A surface made largely of threonine, alanine, serine and proline gives a binder little to hold. The side chains are short, none is aromatic, and any polar group that gets buried must give up its water. This was the problem posed by a patch of strands and loops on the large repetitive protein of Salmonella enterica. Every structure and effect described here was predicted, and none came from a binding experiment.

The target sequence, possibly a single domain of the protein: MPKNVVISEDGASISGTAEPGSAITIATPDGTPLGSGKADGEGHFTLPLVPAQTNGEQVTVTATDSANNVSPPTTAQAPRYHRPG

The starting binder, a nanobody: QVQLVESGGGLVQAGGSLRLSCAASGNLGSMNVVGWYRQTPGSQRELVATIIWFRSSSAGNTNYVDSVKGRFTISGDNAKNTVYLQMSSLKPEDTAVYYCNLKSIDLLRATISDYWGQGTQVTVSS

Computed backbone of the complex, before any changes:
């Protein structure tokens, strides 16, 4: 199960920890993919969100290990971010 | 509530090709993780290939075990609720019963349901 999941203040990235080497999948609760990658050898991940999530949306994160075991999803809430300028 | 039906197995000579299908019916989750496994008598099922498959999108991340990389391709067809395993350059050691597994994930409720098909035999003669 992914832990310490945090979306950046600009809504453009998401970080957390999971089982080392696991595949990280990021999606909206309705199943729209937002990004993917792998946790490193210490279990850390930092991944871009495409598109950025800036309106308080829920974002889900799952981890899948090399034996195809899927974690329960962890949910994080995106910030309400207004681009300066 | 999900049923899986594998098809496409059979007898083929070494070097040949087969395409396996895993047709899913019932209520799929918003995210699905589909794996093909294979099993020989006296052994445990072993993972062959996986695809992460979103109900609203046909694109998905794939992964393969080393013994089939470059020879097998997993893909999905959302319109038919079907996942395929295209097998090429088949070898006698690929002989096994092939099973599909579908993990249906309701991302909103954070629930996971696990389903298996009944299997399809692949026999590769030398």
């Amino acid at each position: 199960m992914p832990k310490n999941v945090v979306i950046s203040e600009d809504g453009a990235s998401i970080s957390g920890t999971a089982e080392p080497g696991s595949a990280i999948t990021i999606a909206t609760p309705d199943g729209t993919p937002l990004g993917s990658g792998k946790a490193d050898g210490e279990g850390h991940f930092t991944l871009p969100l495409v598109p950025a999530q800036t309106n308080g949306e829920q974002v889900t994160v799952t981890a899948t290990d090399s034996a195809n075991n899927v974690s329960p999803p962890t949910t994080a809430q995106a910030p309400r971010y207004h681009r300066p300028g | 509530q999900v049923q899986l039906v594998e098809s496409g197995g059979g007898l083929v000579q070494a070097g040949g090709s087969l395409r396996l299908s895993c047709a899913a019916s019932g209520n799929l989750g918003s995210m699905n993780v589909v794996g093909w496994y294979r099993q020989t008598p006296g052994s445990q099922r072993e993972l062959v290939a996986t695809i992460i498959w979103f109900r609203s999108s046909s694109a998905g991340n794939t992964n393969y075990v080393d013994s089939v990389k470059g020879r097998f391709t997993i893909s999905g067809d959302n319109a038919k609720n079907t996942v395929y395993l295209q097998m090429s350059s088949l070898k006698p050691e690929d002989t096994a019963v092939y099973y599909c597994n579908l993990k249906s994930i309701d991302l909103l409720r954070a629930t996971i349901s696990d389903y298996w098909g009944q299997g399809t035999q692949v026999t590769v003669s030398s």

Residues are numbered sequentially along each chain, not by an antibody scheme. At the start, the binder's CDR2 lay against the target stretch from T25 to P33, its framework met the target loop around N68, and CDR1 and CDR3 reached target P29 and V70. Each step edited the best design so far and was compared with it.

The first step combined M31L in CDR1 with T50V in CDR2. The methionine had rested on target T25 and the threonine on target N68. The variant ranked lower and was dropped. Both new side chains kept those partners and binder I105 gained contact with target V70, but binder S30 lost its hydrogen bond to the backbone of target P29. That loss may explain the result, though it could not be assigned to either edit.

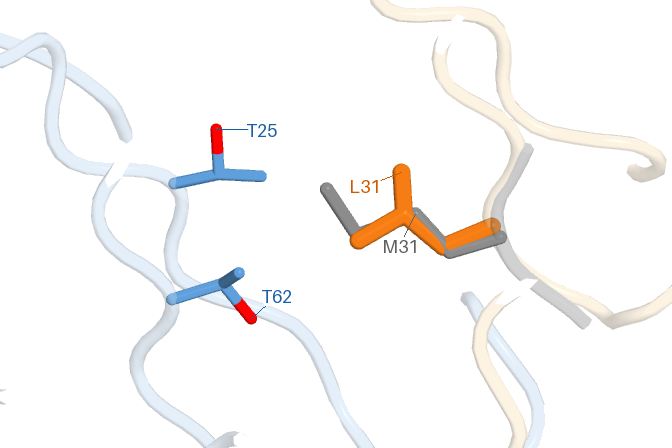
M31L near target T25 and T62, with the old side chain gray, the new one orange and target residues blue. Only one of the repeated predictions is pictured each time, with dashes for its possible hydrogen bonds; only those that persist from model to model count as bonds in the text.

Next came S30N and V33Y, both in CDR1. The serine had bonded to the backbone of target P29 and touched D30, while the valine lay against target V70. This pair was computed to be strongly unfavorable. Binder Y33 reached target T64 as well as V70 and hydrogen-bonded to T62, but binder N30 lacked the serine's bond. Binder Y37 also lost its bond to target N68, and binder F54 its contact with target A27. Making room for larger side chains may have shifted the rest of the interface.

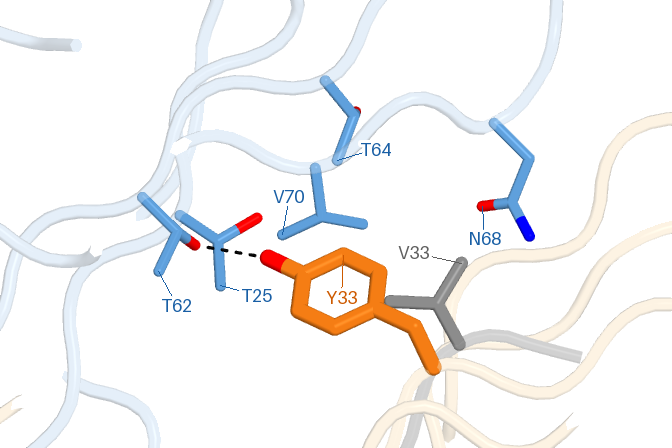
V33Y among target T25, T62, T64, N68 and V70.

F54Y and L107V altered two hydrophobic contacts. F54 in CDR2 had covered target T25, A27, G31 and P33, and L107 in CDR3 had sat among target P29, T60 and P73. The design ranked far lower, and no reliable bound arrangement emerged. An added hydroxyl could be costly to bury, and valine might not span what leucine did, but there were no contacts to test either idea against.

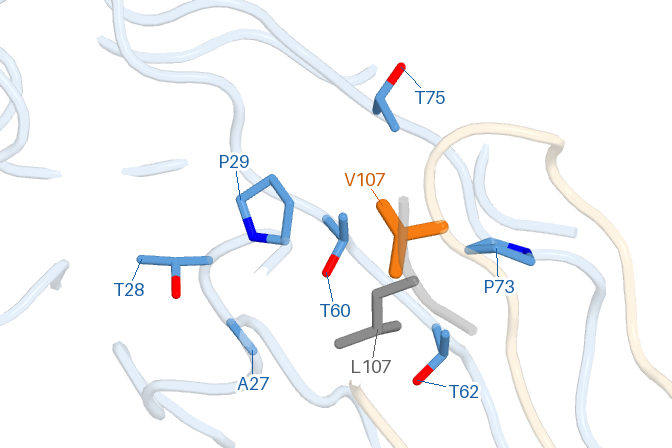
L107V with target P29, T60, P73 and their neighbors.

L108V shortened a CDR3 leucine that leaned on target P29. The ranking was essentially unchanged, so the starting design was retained. Valine only grazed the proline, which suggests that close packing at this position contributed little.

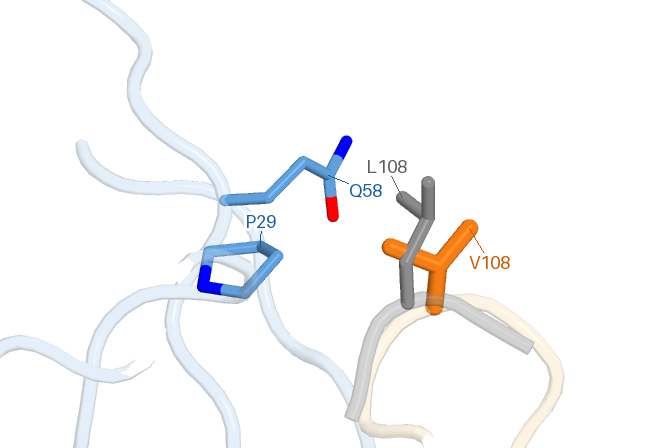
L108V beside target P29 and Q58.

The following step joined T50Y in CDR2 to K103H in CDR3, where the old residues touched target N68 and V70, respectively. It was computed to be favorable, and both edits were carried forward. Binder Y50 lay against target T64 and N68 and hydrogen-bonded to the target backbone at T64 and D65. Binder H103 stayed on target V70 and bonded to the backbone of N68. Nearby, binder N101 gained a bond to target N68, and binder I105 settled on target V70. Backbone groups offer partners even where side chains are small, and the two rings probably helped by reaching them, although their shares could not be separated.

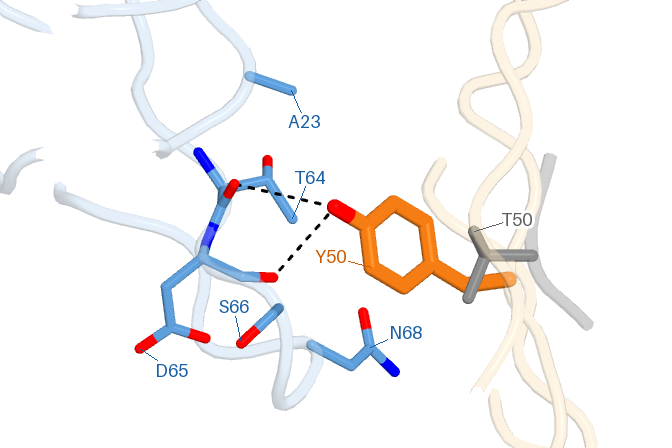
T50Y facing target T64, D65, S66 and N68.

On this new background, I52R replaced a CDR2 isoleucine that only brushed target A23, T25 and T64, and L108F replaced the leucine on target P29. The result ranked far lower. The complex could not be modelled with confidence, so the cause is uncertain. A long, charged arginine may have suited those small, uncharged neighbors poorly, or the phenylalanine may have crowded the proline.

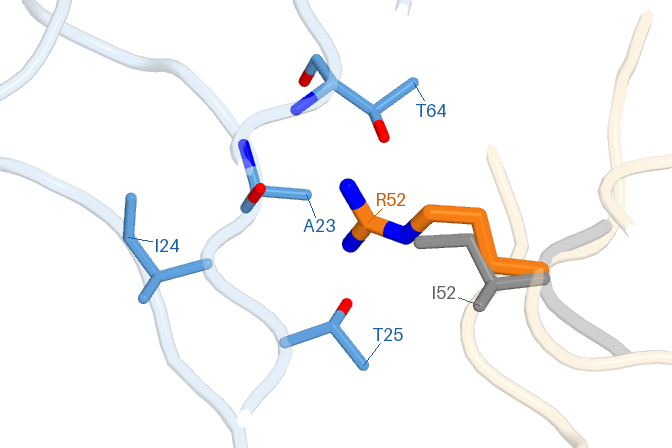
I52R overlaid on the earlier design's pose, near target A23, T25 and T64.

F54Y and L107V were then tried with binder Y50 and H103 in place. The phenylalanine still covered target T25, A27, G31 and P33, and the leucine still met target P29, T60 and P73. Again the pair was computed to be strongly unfavorable, with no dependable pose. The added bonds around target N68 apparently could not compensate.

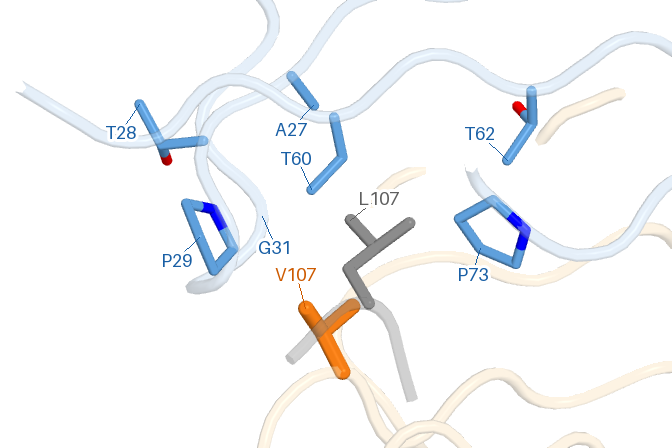
L107V overlaid on the earlier design's pose, near target P29, T60 and P73.

Another step paired I52L, at the light contact with target A23, T25 and T64, with L107F, at the contact with target P29, T60 and P73. It ranked far lower and left the binder's placement uncertain. Both edits preserved hydrophobic character, so shape or size probably mattered at one or both positions.

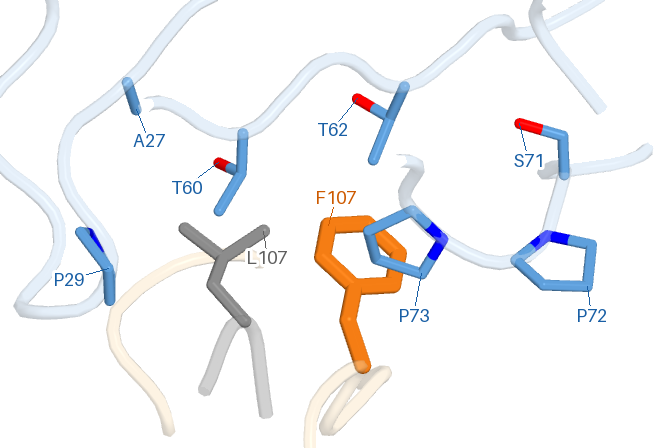
L107F placed on the earlier design's pose, with target P29, T60, T62 and P73.

I105V and L107V each removed one carbon from CDR3. The isoleucine had touched target V70, and the leucine target P29, T60 and P73. Together they were computed to be highly unfavorable, and no convincing complex formed. Shorter side chains may have left gaps over the target. Every variant edited at binder L107 had fared badly, though always with a second edit present.

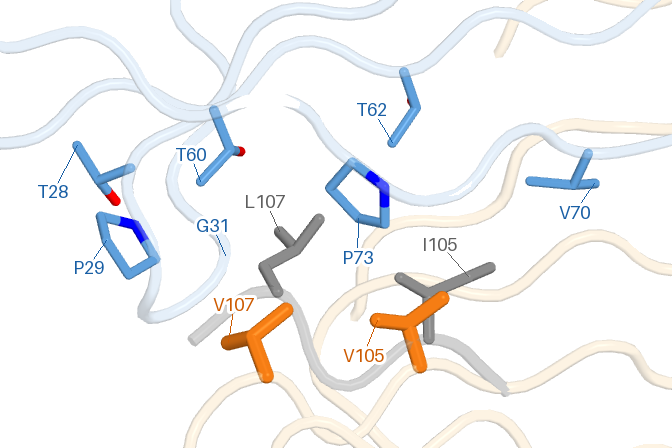
L107V and I105V on the earlier design's pose, with target P29, T60, V70 and P73.

F54L, made alone, exchanged the ring over target T25, A27, G31 and P33 for a branched aliphatic group. The design ranked far lower and had no trustworthy pose. Here the effect belonged to one position. A broad, nonpolar ring can lie across glycine, alanine and proline, and leucine probably could not reproduce that fit.

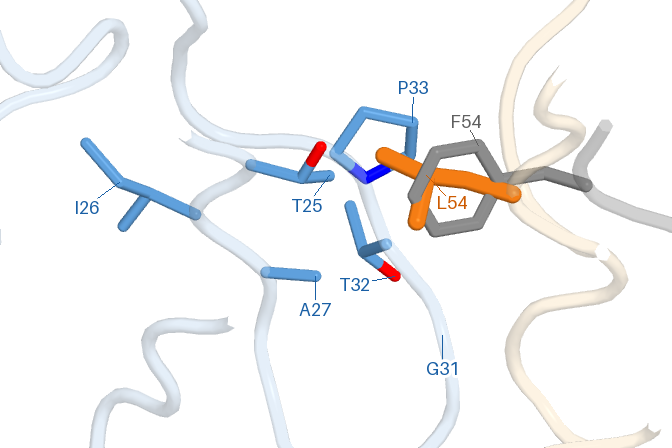
F54L superimposed on the earlier design's pose, over target T25, A27, G31 and P33.

S56N lengthened a CDR2 serine that only skimmed target G31 and P33. This edit ranked higher and joined the best design so far. Binder N56 nestled against target G31 and T32, hydrogen-bonded to T32 and the backbone of D30, and made a backbone-to-backbone bond with G31. Binder I52 and S57 gained contact with target T25 and P33, respectively, while binder M31 left target T25. The amide, able to donate and accept hydrogen bonds, likely engaged a loop that serine had been too short to hold.

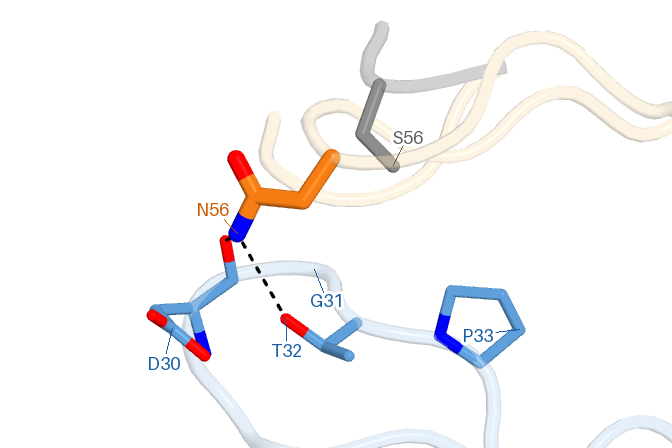
S56N along target D30, G31, T32 and P33.

With N56 in the binder, F54R put arginine in place of the ring on target T25, A27, G31 and P33. The edit was computed to be strongly unfavorable, and the binder could not be placed reliably. A flexible, charged side chain was presumably a poor match for this largely nonpolar patch.

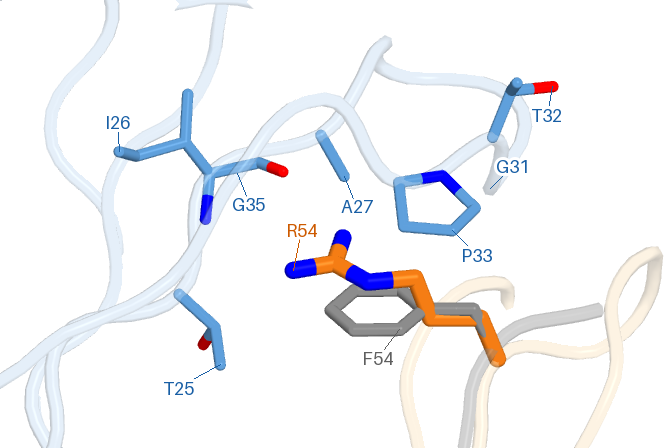
F54R set on the earlier design's pose, over target T25, A27, G31 and P33.

I105V and A110G trimmed two CDR3 residues. The isoleucine by now touched target V70 and P73, and the alanine touched target P73. This variant ranked far lower. The valine kept only target P73, the glycine had no stable partner, and binder N61 lost its hydrogen bond to target S36. Thinner packing over target V70 was a plausible cause, but neither edit was tested alone.

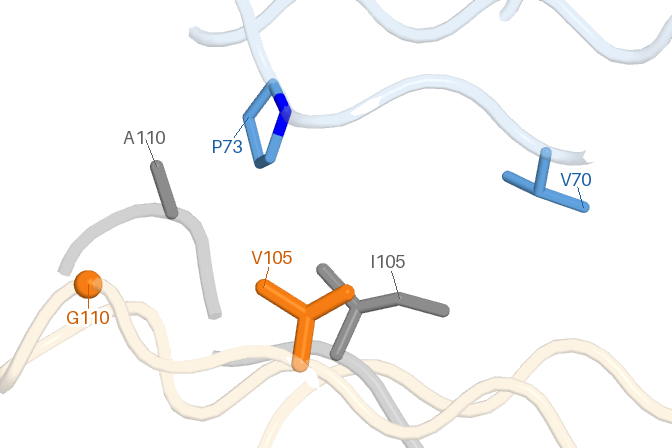
I105V and A110G beside target V70 and P73.

H103K and I105V followed. The histidine had bonded to the backbone of target N68 and touched V70, and the isoleucine had bridged target V70 and P73. The combination was computed to be unfavorable. Lysine touched target N68 and V70 without the backbone bond, binder N101 lost its bond to target N68, and valine again fell short of target V70. Both the lost bonds and the lost packing may have contributed.

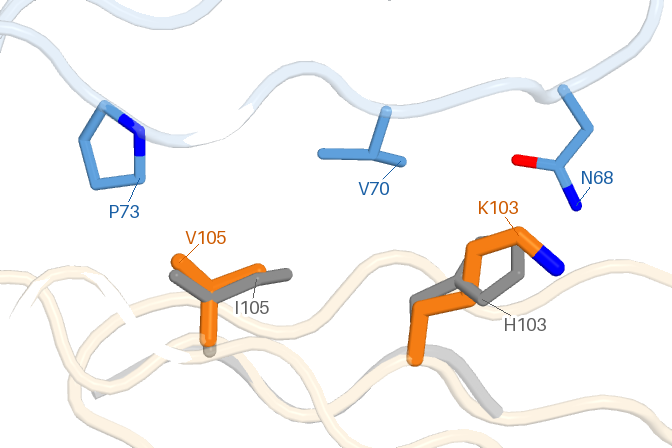
H103K and I105V with target N68, V70 and P73.

W53R changed a CDR2 tryptophan with no lasting target contact, and A110G removed the methyl group resting on target P73. The design ranked higher, and both edits were kept. Binder R53 found no steady partner and binder G110 barely reached target P73, while binder N56 gained a further hydrogen bond to target D30. These contacts do not fully explain the gain, although arginine may have acted indirectly on CDR2. Because A110G was tolerated here, I105V became the likelier culprit in their earlier pairing.

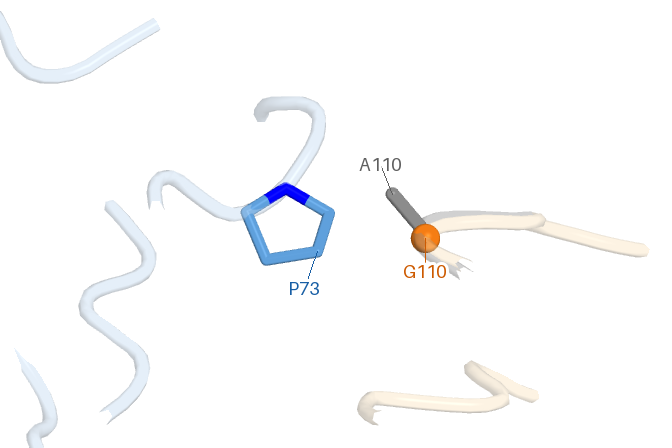
A110G next to target P73.

G35R added a long side chain at a CDR1 glycine that lay just within reach of target N68. It was computed to be strongly unfavorable and was discarded. The arginine bonded to the backbone of target N68, but binder Y37 lost its bond to that residue, and binder L47 and Y50 lost contact with target A67 and T64, respectively. The extra bulk probably disrupted an already well-filled region.

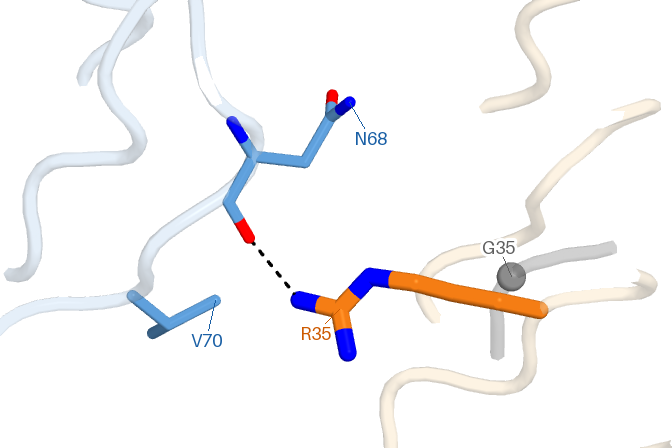
Binder edit G35R near target N68 and V70.

The best design overall carried T50Y, W53R, S56N, K103H and A110G. It ranked far higher than the start, and its interface was predicted with confidence.

Its sequence: QVQLVESGGGLVQAGGSLRLSCAASGNLGSMNVVGWYRQTPGSQRELVAYIIRFRNSSAGNTNYVDSVKGRFTISGDNAKNTVYLQMSSLKPEDTAVYYCNLHSIDLLRGTISDYWGQGTQVTVSS

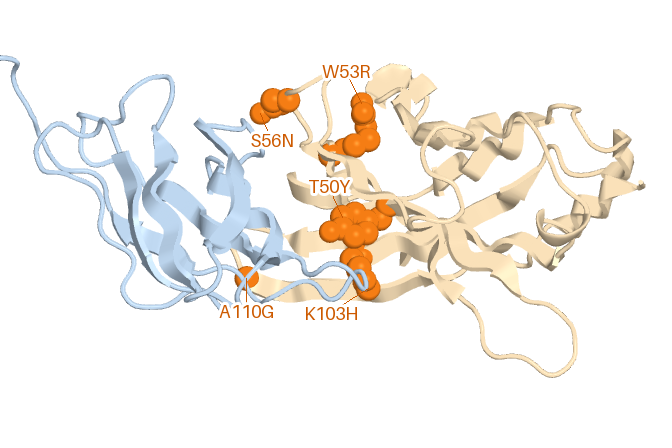
The whole final complex, with the target pale blue, the binder pale orange and side chains that differ from the start as orange spheres.

The predictions favored a binder that combined closely fitted nonpolar contacts with hydrogen bonds to the target's loops. The clearest nonpolar preference was phenylalanine at binder position 54, over target T25, A27, G31 and P33. Paired edits also pointed to keeping binder L107 among target P29, T60 and P73, and binder I105 across target V70 and P73. The clearest polar preference was asparagine at binder position 56, facing target D30 to T32. Binder Y50 and H103 were favored together, as rings that bonded to the target backbone at D65 and N68, alongside the bonds from binder Y37 and N101 to target N68.

Binder position 108 tolerated valine, and positions 53 and 110 accepted arginine and glycine as a pair. The predictions argued against replacing binder F54 or putting arginine at binder G35 and, less directly, against shortening binder I105, altering binder I52 or L107, or losing the bond from binder S30 to target P29. New hydrogen bonds accompanied a higher rank when the surrounding contacts largely survived, and a lower one when they came at the expense of the existing bonds to target N68.